Biochemist: The target is the DNA mimic protein DMP19 C-terminal domain-containing protein from Actinoplanes.

Target sequence: MNVIDAVWKRACGHQGGGVGDRHLSALLLVHGAMLNGGAGTAVVGFDPAELRAAVEACEYFGLNGLASLFREIPAAAASADDEERLNAAFQDMDPDGLMVPAAFEDRYAATPEDFDPVAKRRFGRGER

Starting minibinder: SPAIEALIEEWEQNIAELFEEYPGWSQRQKDAAVASMTLRLGFRIGDQIDKETGDTLHRERRRR

Structural biologist: Every structure and binding effect we discuss is computed, not measured.

Biochemist: The binder's R28, in helix 2, hydrogen-bonds to the target's T41 backbone and rests against its G45. Does R28->E bind more tightly or more loosely?

Structural biologist: Neither; it is predicted to bind about as well. Glutamate finds no lasting partner, while binder D31 picks up target N36. A tie leaves the running best unchanged.

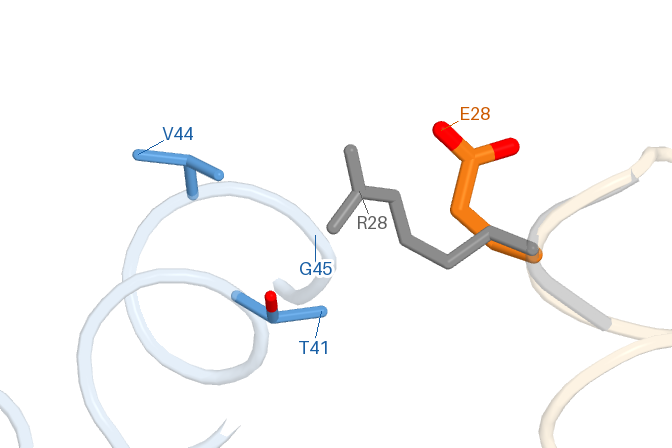
R28->E near target T41 and G45, with the old side chain gray, the new one orange and target residues blue. Dashes in these pictures mark polar contacts in a single prediction; some don't hold up in repeat predictions, and the text doesn't count them.

Biochemist: Binder M37, also in helix 2, lies against target K9 and C12. Is binding preserved, improved or reduced following M37->Y?

Structural biologist: Reduced, in the prediction, so methionine stays. No reliable pose emerges, but a rigid ring may fit poorly where methionine can bend.

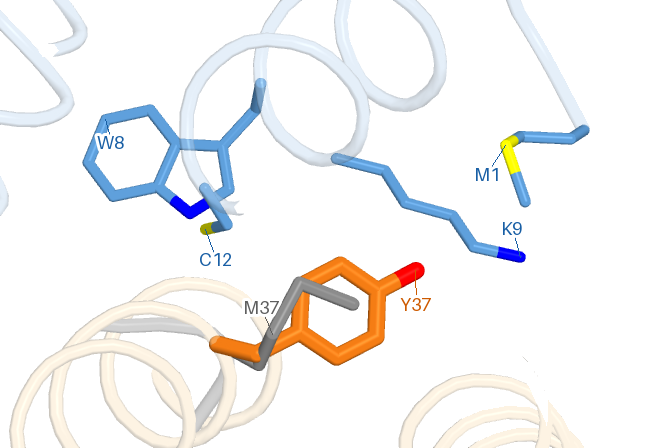
M37->Y near target W8, K9 and C12.

Biochemist: On that helix, R40 forms salt bridges with target D5 and E105 and touches target W8. Is binding better with R40->H?

Structural biologist: No, it is modelled as about the same. Histidine still touches W8 and hydrogen-bonds to D5, while binder R44 takes over the E105 bridge, perhaps compensating.

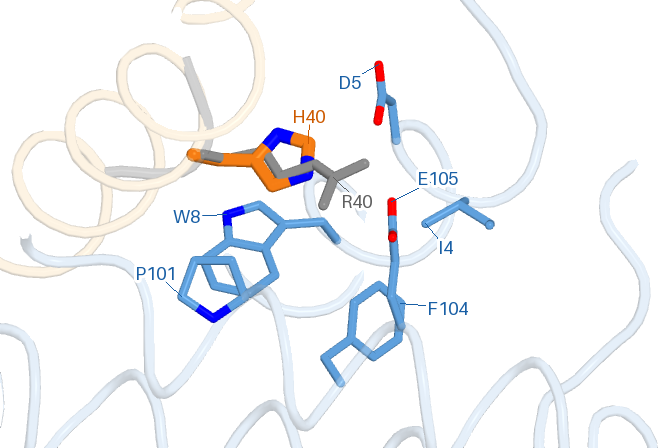
R40->H near target D5, W8 and E105.

Biochemist: A turn along, binder R44 pairs with target D5. Is R44->L favourable or unfavourable?

Structural biologist: Neither; the prediction looks neutral. Leucine only grazes D5, so that salt bridge seems dispensable.

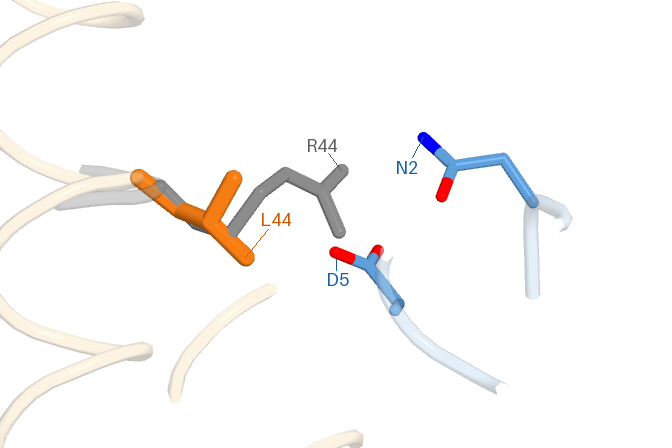
R44->L near target N2 and D5.

Biochemist: Binder S36, midway along helix 2, nestles against target W8 and L28, hydrogen-bonding to both. Quick check on S36->A: gain, loss or wash?

Structural biologist: A predicted wash. Alanine touches both and keeps its backbone bond to W8. The bond to L28's backbone goes, apparently at little cost.

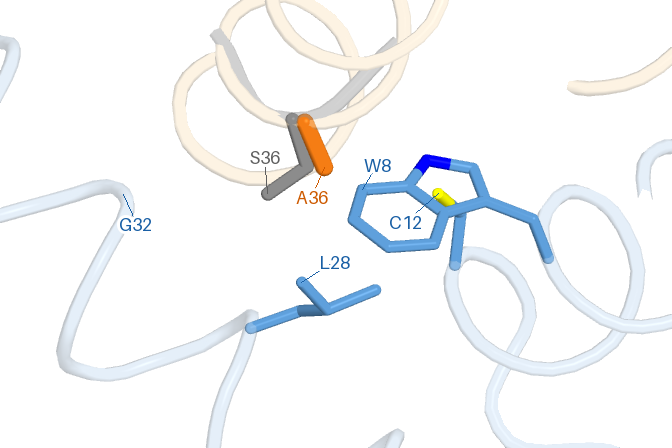
S36->A near target W8 and L28.

Biochemist: A33, in the binder's helix 2, hardly reaches target C12. Does A33->L enhance binding?

Structural biologist: No, computed binding is essentially unaltered. Leucine reaches C12, but binder W25 loses it, possibly an even trade.

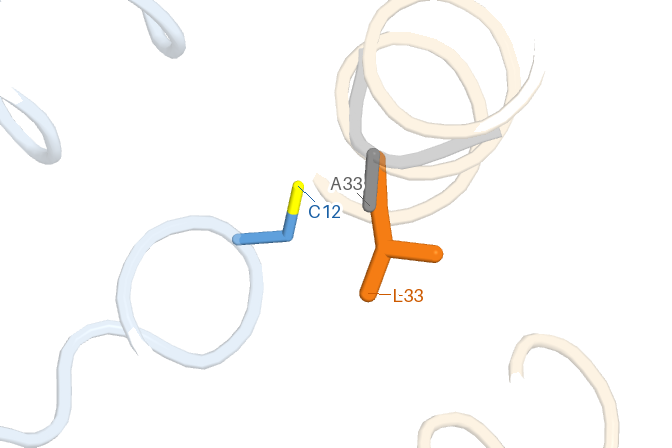
A33->L near target C12.

Biochemist: Back to binder R28, beside target T41 and G45. Is binding tighter or looser with R28->K?

Structural biologist: Neither, by prediction. Lysine holds no stable contact. Since glutamate also ties, charge here seems unimportant.

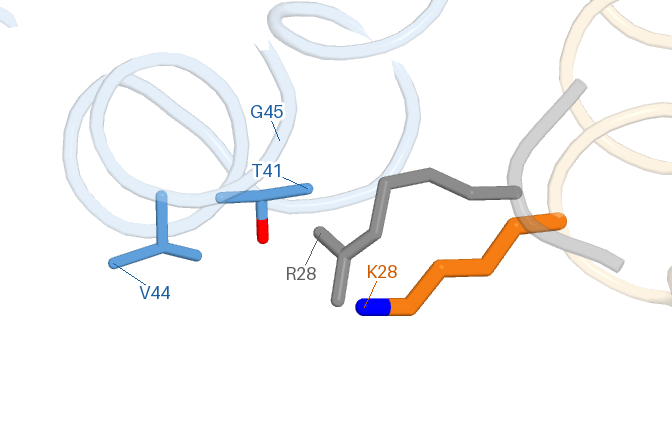
R28->K near target T41, V44 and G45.

Biochemist: Binder A35, in helix 2, meets target G32 and L35. Does A35->R preserve, improve or reduce binding?

Structural biologist: Predicted binding is preserved. Arginine keeps those contacts and hydrogen-bonds to target N36, which may only repay the cost of shedding water.

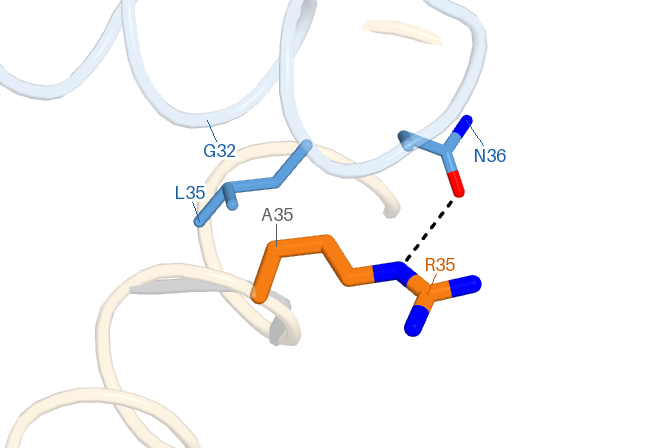
A35->R near target G32, L35 and N36.

Biochemist: In helix 1, binder E10 hydrogen-bonds to the backbone of target M1. Does E10->K bind better?

Structural biologist: No, about the same, as modelled. Lysine scarcely meets M1, suggesting that bond contributes little.

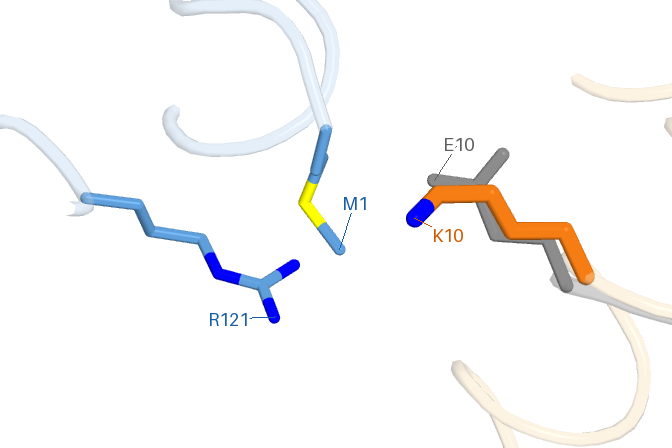
E10->K near target M1 and R121.

Biochemist: This step revisits binder S36, against target W8 and L28. Is S36->Y favourable or unfavourable?

Structural biologist: Strongly unfavourable, the prediction says. There is no trustworthy pose, but with alanine tolerated, the likely problem is too little room for a ring.

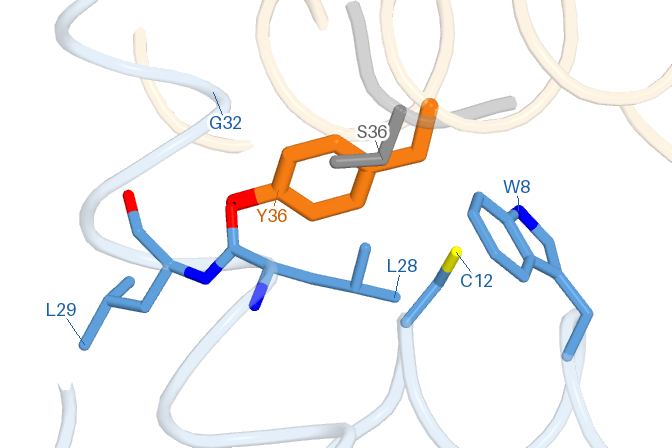
S36->Y near target W8, L28 and G32.

Biochemist: And R44->P, replacing the binder arginine paired with target D5: gain, loss or wash?

Structural biologist: A predicted loss, with the pose uncertain. Leucine gives up the same bridge harmlessly, so proline probably disturbs helix 2, as it lacks the backbone hydrogen that helices bond through.

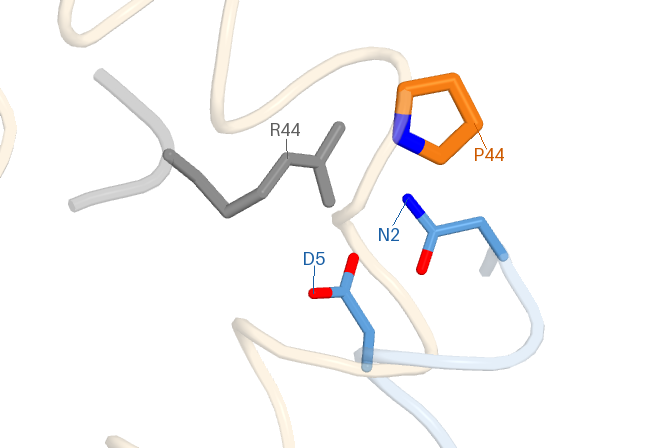
R44->P laid onto the earlier design's pose, near target N2 and D5.

Biochemist: Does M37->F, at the binder's contact with target K9 and C12, enhance binding?

Structural biologist: No, expected binding is diminished, and no clear pose results. Phenylalanine and tyrosine both suffer, which points to the ring rather than the hydroxyl.

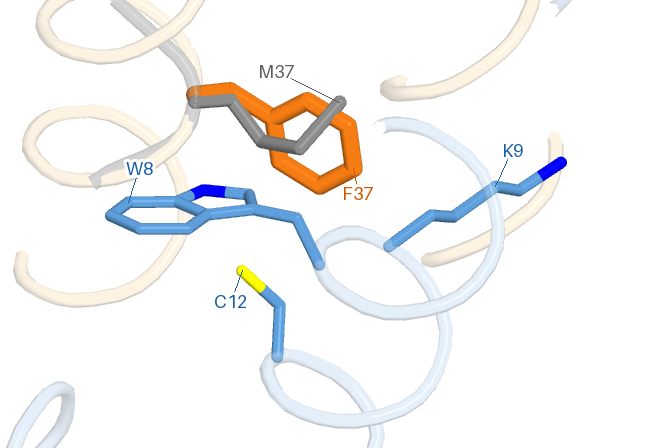
M37->F near target W8, K9 and C12.

Biochemist: Binder A35 sits against target G32 and L35. Does A35->M bind more tightly or more loosely than the running best?

Structural biologist: Neither; it is computed to bind about as well. Methionine adds target N36, while binder W11 and N14 slip off target D5 and M1, respectively. Arginine ties too, so this spot seems to have room for a long side chain without rewarding one.

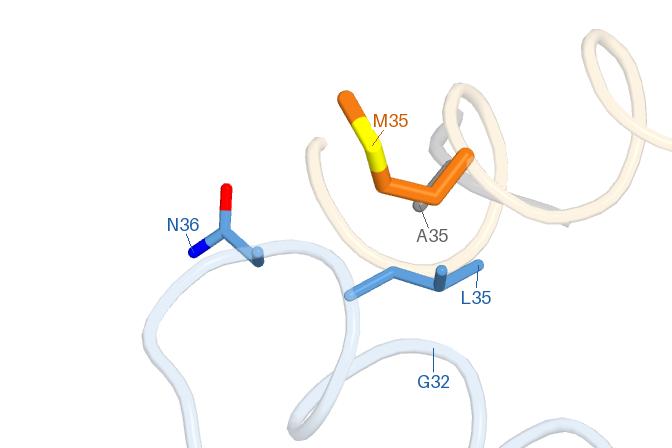
A35->M near target G32, L35 and N36.

Biochemist: Binder R40 bridges target D5 and E105. Is binding preserved, improved or reduced following R40->P?

Structural biologist: Reduced, as modelled. Its placement is unresolved, but histidine manages without making those salt bridges, so helix distortion is again plausible.

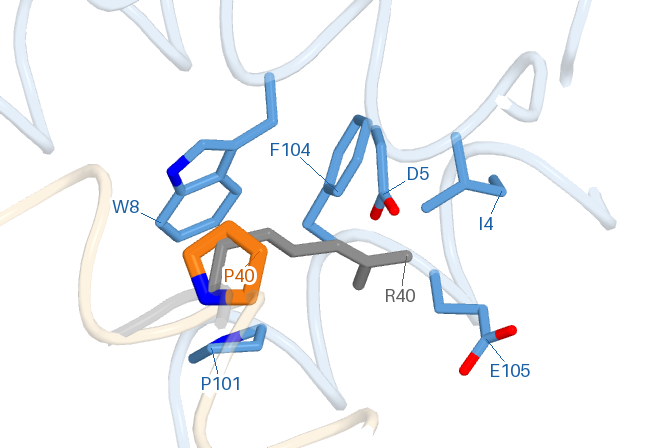
R40->P near target D5, W8 and E105.

Biochemist: That same arginine also leans on target W8. Does the binder do better with R40->W?

Structural biologist: Yes, it is predicted to bind far better, and this becomes the running best. Tryptophan presses against target I4, D5, W8, P101 and F104, and hydrogen-bonds to D5. Its broad ring probably fills a largely nonpolar pocket that arginine and the smaller histidine leave partly empty, while still giving D5 a partner. Other contacts shift too: binder Y22 gains a bond to target G13, and binder A32 lets go of target G32.

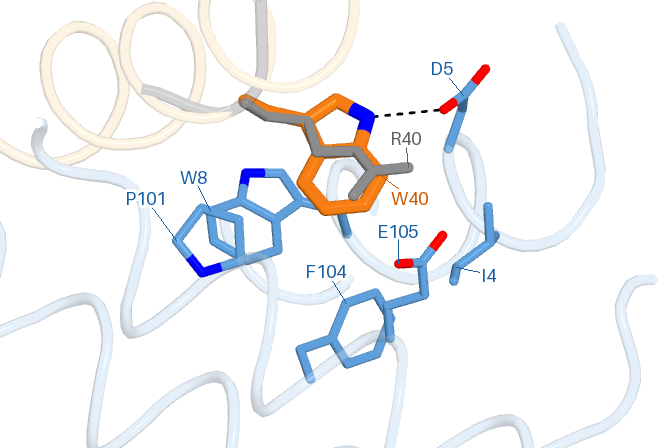
R40->W near target I4, D5, W8, P101 and F104.

Biochemist: With W40 in place, Y22 in the binder's loop touches target G13 and Q15, hydrogen-bonding to the G13 backbone and to Q15. Is Y22->N favourable or unfavourable?

Structural biologist: Favourable, by prediction, so the change joins W40 in the running best. Asparagine loses both bonds and merely brushes G13, so the contacts don't explain the gain. It might suit the loop's shape better, but that is a guess.

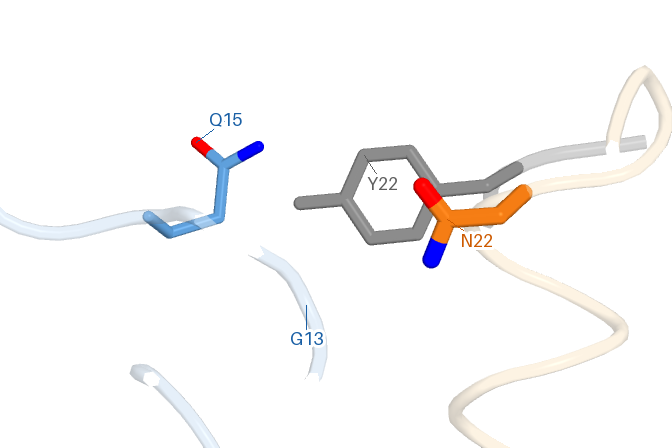
Y22->N near target G13 and Q15.

Biochemist: On that design, A32 in the binder's helix 2 just skims target N36. Quick check on A32->I: gain, loss or wash?

Structural biologist: A predicted gain, and it is kept. Isoleucine settles against target L29, G32 and A33. Covering that nonpolar patch of helix likely outweighs two losses: the backbone hydrogen bond from binder D31 to target N36, and a salt bridge from binder R62 to target E105.

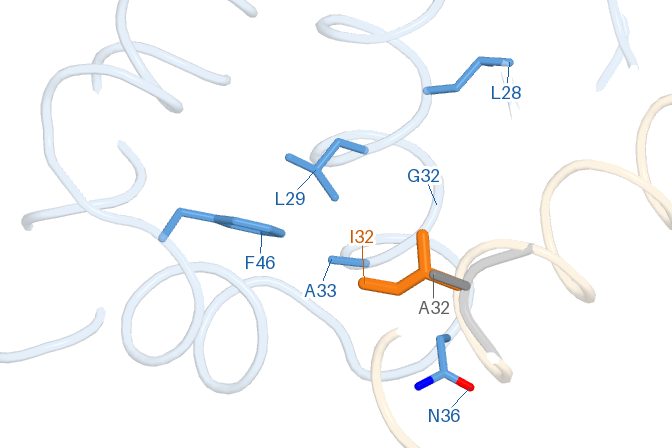
A32->I near target L29, G32, A33 and N36.

Biochemist: Which design is best overall?

Structural biologist: The one carrying R40->W + Y22->N + A32->I. It is predicted to bind far better than the start, and its interface is modelled with confidence.

Final sequence: SPAIEALIEEWEQNIAELFEENPGWSQRQKDIAVASMTLWLGFRIGDQIDKETGDTLHRERRRR

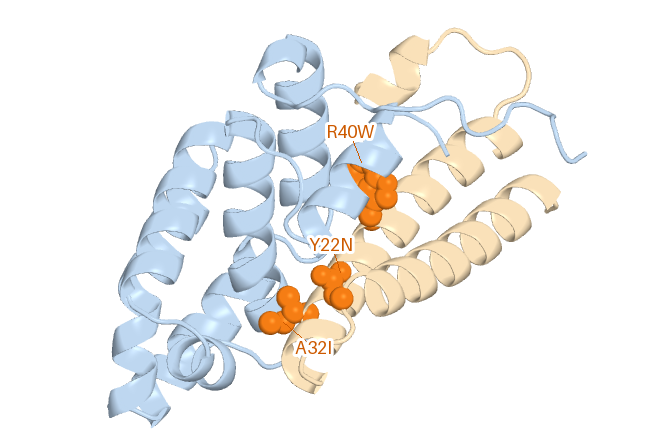
The whole final complex, with the target pale blue, the binder pale orange and the side chains from R40->W + Y22->N + A32->I as orange spheres.

Biochemist: So what does this target want from a binder?

Structural biologist: The predictions favour an interface carried by the binder's helix 2. Above all, they favour tryptophan at 40, among target I4, W8, P101 and F104 and bonded to D5. They also favour isoleucine at 32 against target L29, G32 and A33, a small serine or alanine at 36, and flexible methionine at 37. Binder L39 and F43 add nonpolar contact around target P101, though no step tests them. In the binder's loop, asparagine is preferred to tyrosine at 22.

Avoid aromatic rings at binder positions 36 and 37, and proline within helix 2, as at 40 and 44. The changes tried at 10, 28, 33 and 35 make little predicted difference, as does leucine at 44. Matching a side chain to the available space appears to matter more here than adding or keeping any one salt bridge or hydrogen bond.